The target is an IrrE N-terminal-like domain-containing protein from unclassified Armatimonadota.

Target sequence: MVQAPARGRVIWKGARAERALRQVRDRPELPLTTFDPSEVLEQMRIERVPEVTAPVPCFIGDISPLACILYDDEGSGTVLIHSLLNDPQTPLAVMKLIATHELLHLVARPEIIEGKSVSHPPAFRELERERCPEKLEAWTWIWDELGWYLSIDSDNERTYVRRGWREIPRRVQA

Starting minibinder sequence: SDDNKLTLIQVKKGKSNKITFDKKEIRAIAKQVSKNGEVNKDLFYDKAVDFLLKRFGKSPLGPFIPSIAKILVYMFSSI

Backbone model:
């Protein structure tokens, strides 16, 4: 049995638990990761994607995908990281994957293939394979530890965070 | 939980800023620029920039207003 039935969540019940939860919710949010996401993003830009010649802004928020990049008019962009990843348990390998992956969108843009826009064309996949050694390790952790929060749009190869994810307790792995 | 708030963390080297929006205000802008349930993204961007300039134009966030406006358009164009 992965876990004994339900009685183990006492800290989230009663007035004391509710007050503690409100105190956490009311504090200013800060990056909670063991690394600085902006430093990792800049490191990956310099080391792996030097075609991107200027620093790229980084934001954390309750977006829909696990991560994304928004293009600007100057050939650069803005990286967004889902708040789900803003956690001390998030490994550096995950941030390196995300940083490298999102920056590569600035180098290998979507293509029209057979009349459809393809976000991850062969050129992108080749660059990702060459430049992101953490891909397997990072995705393994993401699905093993965060899978309960996620859904896949297999048609678009996109991973989304489910609505209501903040109400789903973090799973303790056996 | 305040489901009516959008919070973004601007991540900078060694320093971060929290940005909070009332989702109703952003959705009202999106509605102003919508026709038949479809958002005019270019007009939404222009309105979002104006909205952000009024609130943050003189703050350290000023240089990032274009990026933040694009984020708002991205998040609120799927009405």

Every structure and binding outcome here comes from computation, with nothing measured experimentally.

In trial 1, the binder mutations Gln10Lys, Val11Arg and Ser77Gly together likely favor complex formation by a large margin. On the binder's first strand, Lys10 keeps the glutamine's contact with target Phe59 and adds a hydrogen bond to Ser38. Val11 lies against target Pro37, Ser38 and Cys58 through Ile60, pairing its backbone with Cys58. Arg11 gives up that pairing as the pose shifts, but hydrogen-bonds to target Thr33, Ser38 and the Phe35 backbone. Long hydrogen-bond donors may suit this region's exposed oxygens, though no mutation is isolated. Loop position 77 makes no steady contact either way. This variant becomes the current lead.

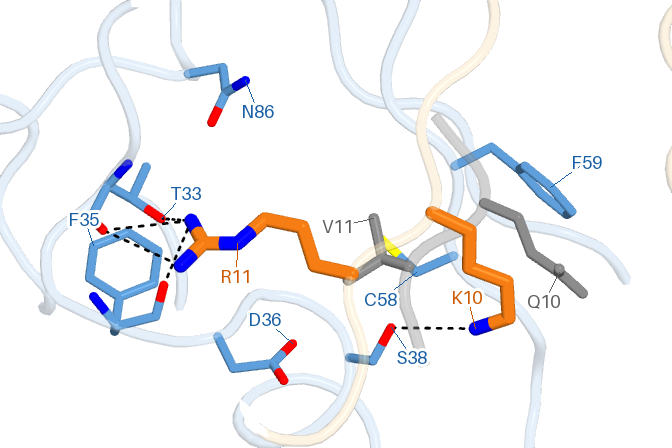
Gln10Lys and Val11Arg near target Thr33, Phe35, Ser38 and Phe59, with old side chains gray, new ones orange and target residues blue. Dashes in these pictures mark polar contacts in a single prediction; the text follows the consensus of the predictions, so the two can differ.

As long as Asn17Tyr is included in trial 2, the binder is predicted to outbind the current lead. Neither residue at this second-strand position steadily touches the target, so any effect is probably indirect. Elsewhere, binder Ile9 gains contact with target Ile60, Ser67 meets target Pro57, and Lys10 hydrogen-bonds to the target's Cys58 backbone, while Lys13 loses a bond to target Asp36. The mutation is kept.

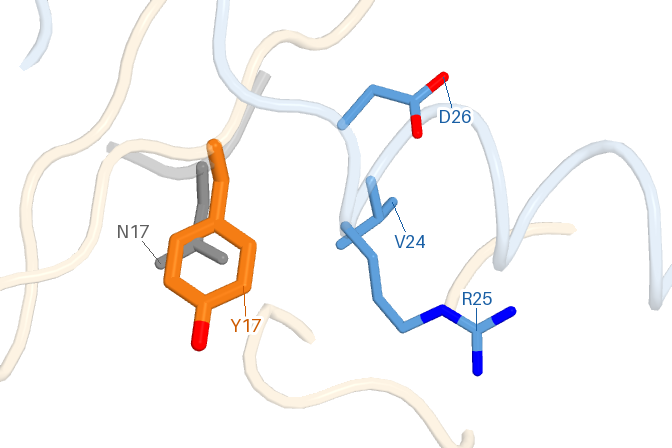
Asn17Tyr with target Val24, Arg25 and Asp26, the old binder superimposed on the new pose.

Trial 3 sets the Asp50Lys and Gly62Ala variant against the current lead, and its predicted binding is superior. These positions, in the binder's second and third helices, have no steady target contact before or after, and binder Arg11 loses its bond to the target's Thr33 backbone. Contacts do not explain the gain, although alanine generally stabilizes a helix better than glycine. Both mutations carry forward.

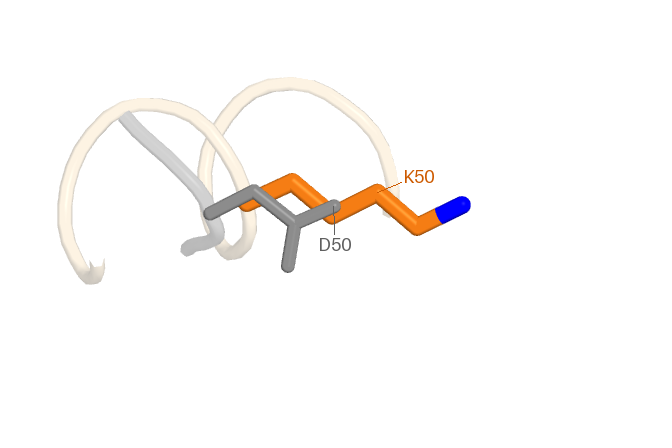
Asp50Lys, with no target residue near enough to be drawn.

In trial 4, Ile71Val with Tyr74Phe likely disfavors complex formation strongly. From the binder's third helix, Ile71 reaches target Phe59, Leu70, Thr78 and Leu80, whereas the shorter valine reaches only Leu80. Phe74 retains the tyrosine's contacts with target Cys68, Leu70 and Leu80, and binder Lys70 loses target Asp72. Poorer filling of this hydrophobic patch is a plausible cause, but the missing tyrosine hydroxyl could also matter. Neither mutation is kept.

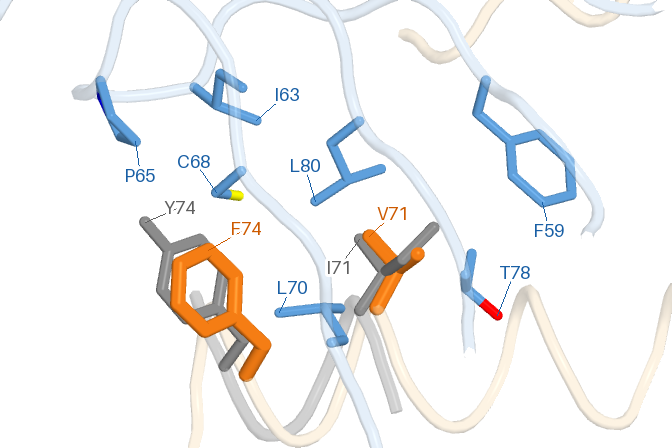
Ile71Val and Tyr74Phe facing target Phe59, Cys68, Leu70, Thr78 and Leu80.

With Lys70Arg and Ile71Met included in trial 5, the binder is expected to underperform the current lead by a wide margin. The variant cannot be placed reliably, so its contacts are unknown. Arginine preserves the charge that binder Lys70 presents to target Asp72, while methionine trades a compact, branched side chain for a flexible one. Shape may therefore matter as well as chemical class. The pair is dropped.

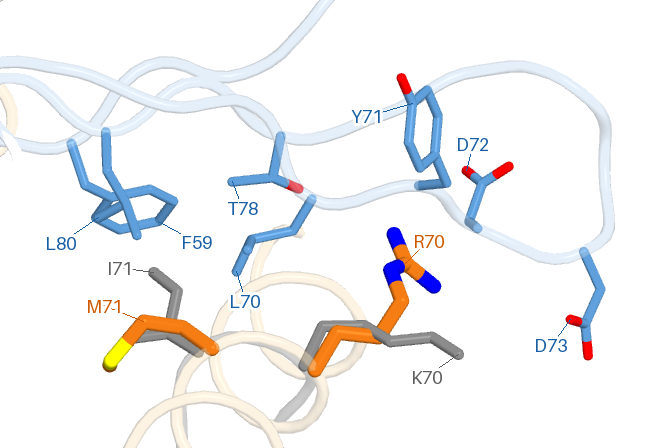
Lys70Arg and Ile71Met superimposed on the earlier pose, near target Phe59, Leu70, Asp72 and Leu80.

Trial 6 compares the Ile9Tyr, Ile71Tyr and Tyr74Leu variant with the current lead, and its computed binding is far inferior. No dependable pose emerges. In the current lead, binder Ile9 pairs its backbone with target Ile60 and rests against that residue. Rings at positions 9 and 71 may fit poorly, and leucine at 74 offers the target less surface than tyrosine. The current lead stands.

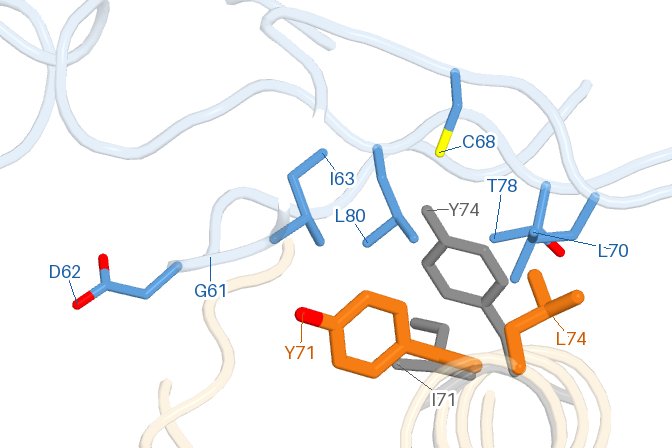
Ile71Tyr and Tyr74Leu overlaid on the earlier pose, beside target Ile63, Cys68, Leu70 and Leu80.

In trial 7, Ile9Val plus Tyr74Glu likely works strongly against complex formation. The binder's placement is uncertain. Valine suits a strand but has less bulk to offer target Ile60. Glutamate would put a charge where the binder's tyrosine covers target Cys68, Leu70 and Leu80, and burying an unpaired charge is generally costly. Both are discarded.

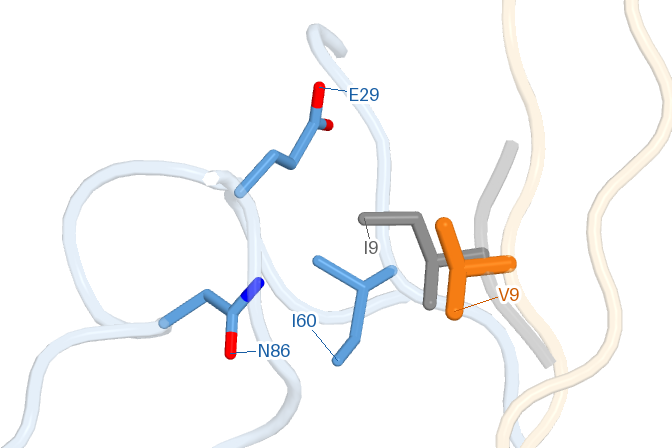
Ile9Val overlaid on the earlier pose, with target Glu29, Ile60 and Asn86.

Provided it carries Ile9Leu, Lys10Ser and Tyr74Leu, the trial 8 binder is predicted to fall far short of the current lead. It has no trustworthy pose. Leucine favors strands less than isoleucine does, serine may be too short to reproduce Lys10's contacts with target Ser38, Cys58 and Phe59, and binder position 74 again loses its ring. The causes cannot be separated, and none of the mutations is kept.

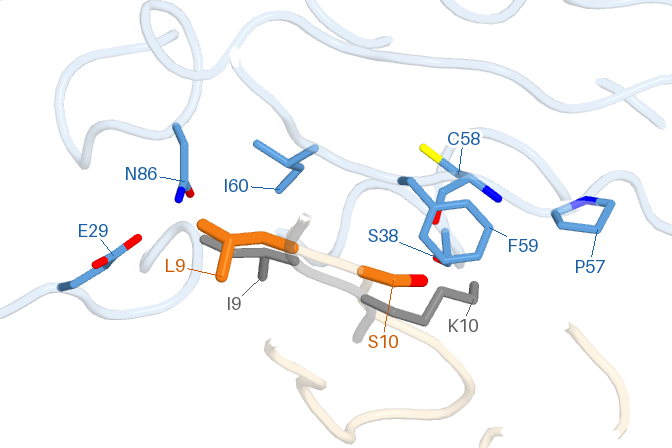
Ile9Leu and Lys10Ser placed on the earlier pose, near target Ser38, Cys58, Phe59 and Ile60.

Trial 9 sets the Lys70Met variant against the current lead, and its predicted binding is about the same. The binder's lysine touches target Asp72, while methionine lies against target Leu70 and Tyr71. Nonpolar contact appears to make up for the lost contact with the acid, suggesting that a positive charge is optional here. The current lead retains Lys70.

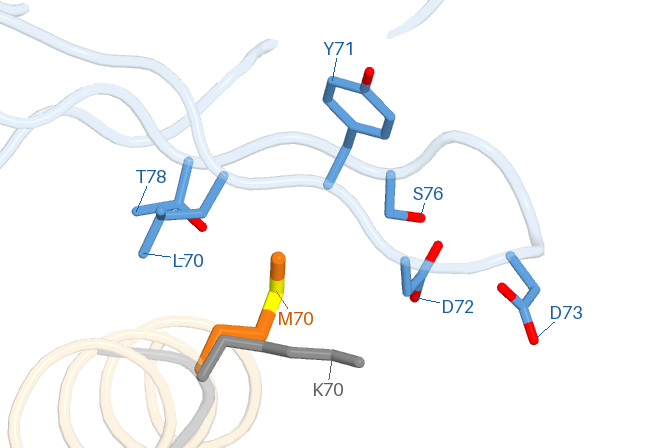
Lys70Met beside target Leu70, Tyr71 and Asp72.

In trial 10, Lys10Ala, Arg11Ala and Lys70Glu together likely disfavor complex formation heavily. No reliable pose is found. Alanine side chains cannot make Lys10's hydrogen bonds to target Ser38 and Cys58, or Arg11's to the target's Phe35 backbone. Glutamate at binder position 70 could also repel target Asp72. The set is dropped.

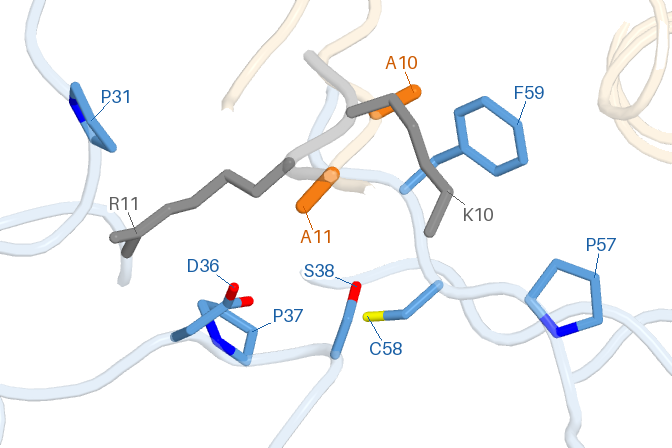
Lys10Ala and Arg11Ala overlaid on the earlier pose, with target Asp36, Pro37, Ser38 and Phe59.

As long as Lys10Val, Arg11Tyr and Met75Leu are included in trial 11, the binder is expected to underperform the current lead. Val10 still touches target Phe59 but loses the lysine's hydrogen bonds. Tyr11 keeps target Pro31, Asp36 and Pro37 and adds Ser38 and Ile60, yet loses the bond to Phe35. Leu75 meets target Ile63 as methionine does. Elsewhere, binder Leu8 gains target Phe59 and Ser67 loses target Pro57. The added packing seems not to repay the lost hydrogen bonds, and the current lead stays.

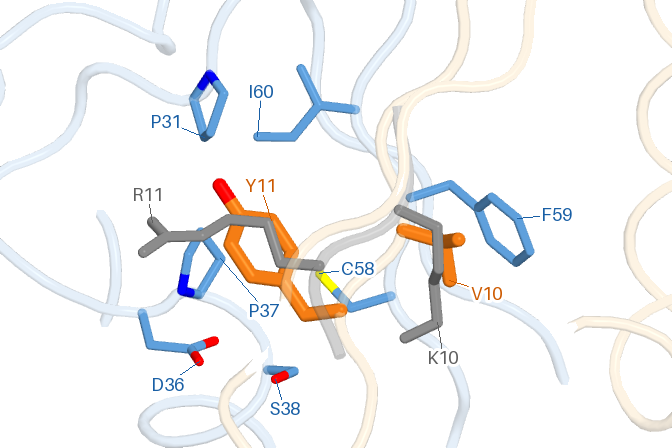
Lys10Val and Arg11Tyr among target Pro31, Asp36, Pro37, Ser38, Phe59 and Ile60.

Trial 12 weighs the Ile9Val, Phe64Gln and Ile71Leu variant against the current lead, and its modelled binding is much poorer. Its position on the target is unresolved. Binder Phe64 covers target Pro57 and Phe59, a nonpolar surface that glutamine would probably suit less well. The other mutations reshape the side chains facing target Ile60 and the patch around Leu80, so any could contribute. None carries forward.

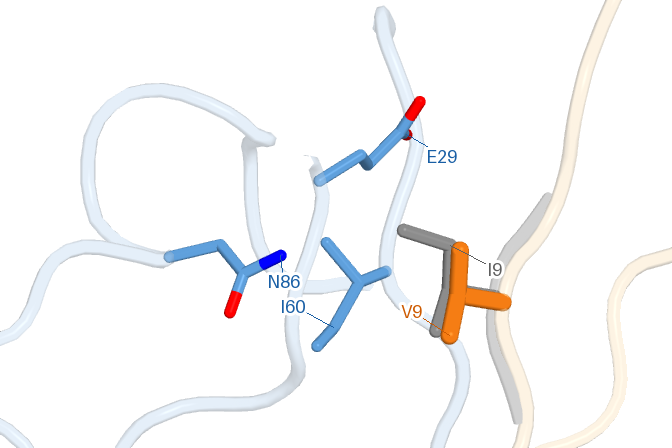
Ile9Val superimposed on the earlier pose, near target Glu29, Ile60 and Asn86.

In trial 13, combining Arg11Phe, Ser67Pro and Ile71Ala likely hinders complex formation severely. The prediction settles on no credible pose. Binder Ser67 sits against target Pro57 and Phe59 and hydrogen-bonds to Thr78, whereas proline lacks the hydroxyl and may distort the helix. Phenylalanine cannot donate arginine's hydrogen bond, and alanine would leave most of Ile71's space empty. The variant is set aside.

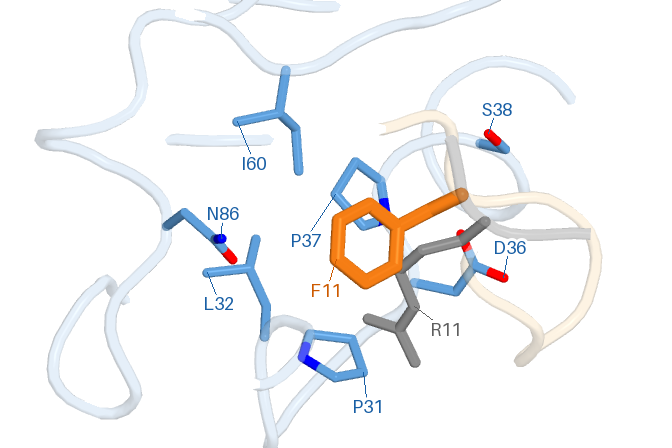
Arg11Phe placed on the earlier pose, beside target Pro31, Asp36, Pro37 and Ser38.

With Leu8Tyr and Ile19Val included in trial 14, the binder is predicted to trail the current lead by a long way. No reliable placement results. Binder Leu8 only grazes target Phe59, Ile60 and Gly61, and Ile19 only brushes Phe59, so direct contacts explain little. The mutations may instead disturb how the binder's own strands pack. Neither is kept.

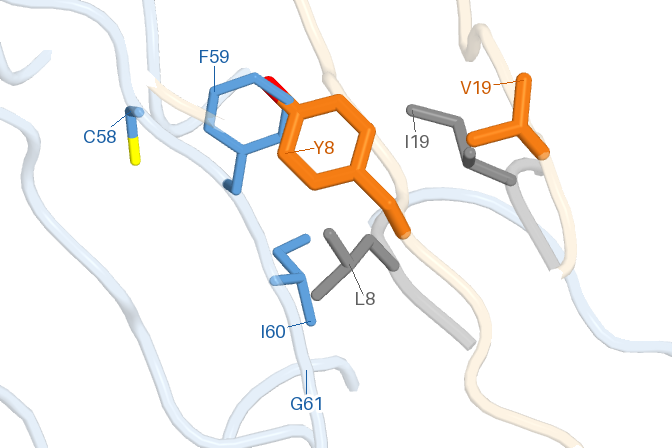
Leu8Tyr and Ile19Val overlaid on the earlier pose, along target Cys58, Phe59, Ile60 and Gly61.

Trial 15 sets the Ile9Trp, Ser67Tyr and Ile71Leu variant against the current lead, and its predicted binding is far inferior. Its contacts cannot be assigned with confidence. Large rings may crowd the strand pairing at target Ile60 and the space beside target Pro57 and Thr78, while leucine changes the branching at binder position 71. The current lead is unchanged.

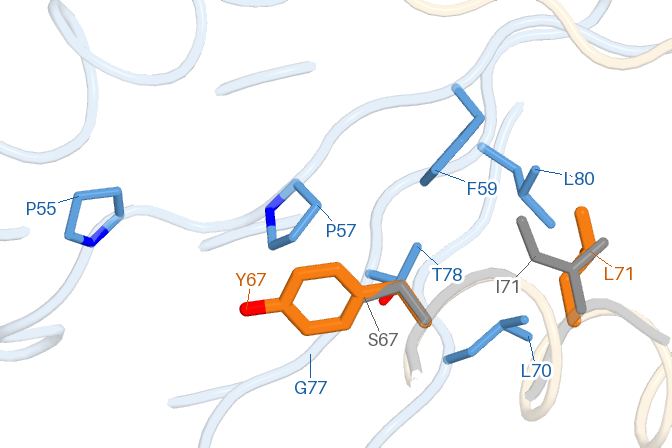
Ser67Tyr and Ile71Leu superimposed on the earlier pose, near target Pro57, Phe59, Thr78 and Leu80.

In trial 16, Lys12Asp, Lys15Ile and Ser16Ala together likely favor complex formation. Binder positions 12 and 15 make no steady target contact before or after, and position 16 exchanges a glancing touch on target Pro31 for one on Leu32. As the pose shifts, binder Arg11 gains target Leu32 and regains its bond to the Thr33 backbone, while Lys10 loses its bond to target Cys58. Reshaping the binder's hairpin may seat the arginine better, though no single mutation can be credited. This variant becomes the current lead.

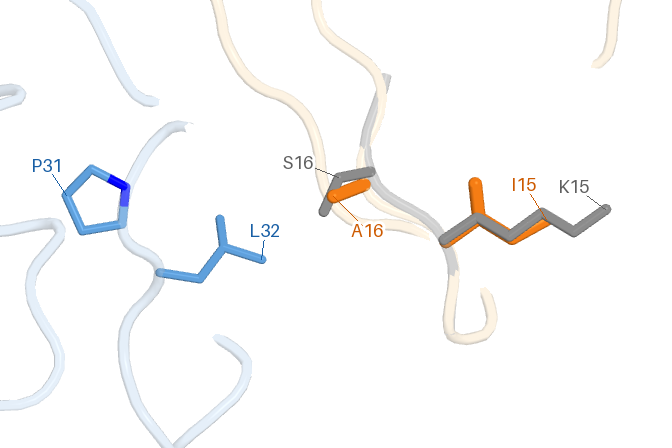
Lys15Ile and Ser16Ala near target Pro31 and Leu32.

When Lys70Met is included on this background in trial 17, the binder is expected to track the current lead closely. The pose shifts, and methionine again exchanges the lysine's contact with target Asp72 for target Leu70 and Tyr71. The trade appears roughly even, and Lys70 stays.

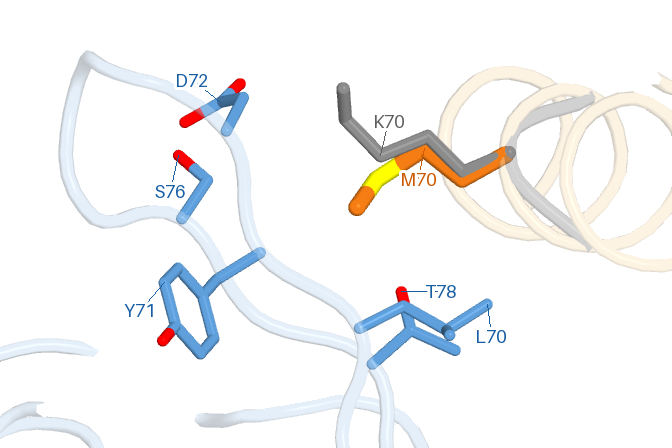
Lys70Met with target Leu70, Tyr71 and Asp72, the old binder superimposed on the new pose.

The best design overall comes from trial 16 and carries Gln10Lys, Val11Arg, Lys12Asp, Lys15Ile, Ser16Ala, Asn17Tyr, Asp50Lys, Gly62Ala and Ser77Gly. It is predicted to bind far better than the starting design, with a confidently modelled interface.

Final sequence: SDDNKLTLIKRDKGIAYKITFDKKEIRAIAKQVSKNGEVNKDLFYDKAVKFLLKRFGKSPLAPFIPSIAKILVYMFGSI

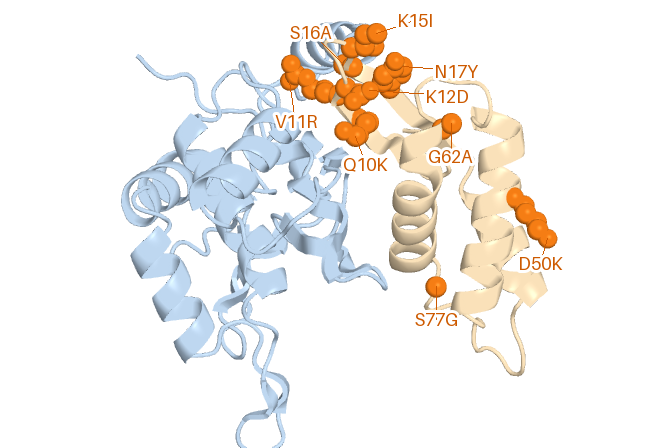
The whole final complex, with the target pale blue, the binder pale orange and side chains that differ from the start as orange spheres.

Against this target, the predictions favor a binder that surrounds target Phe59 with a strand and a helix. On the strand, they favor Ile9 paired with target Ile60, followed by long hydrogen-bond donors: Lys10 for target Ser38, and Arg11 for target Thr33 and the Phe35 backbone. On the helix, they favor aromatic Phe64 over target Pro57 and Phe59, small polar Ser67 at target Thr78, and Ile68 against target Phe59. Branched Ile71 and aromatic Tyr74 cover the hydrophobic patch around target Leu80. Binder position 70 accepts lysine or methionine, and changes away from direct contacts can also improve predicted binding.

The predictions argue against replacing Ile9, Ile71 or Tyr74, even with similar residues, and against removing the donors at binder positions 10 and 11. Proline or a bulky ring at 67, glutamine at 64, glutamate at 70 or 74, and the Leu8Tyr and Ile19Val pair also look best avoided. All these unfavorable mutations appear only in combinations, so the cost of each alone remains an inference.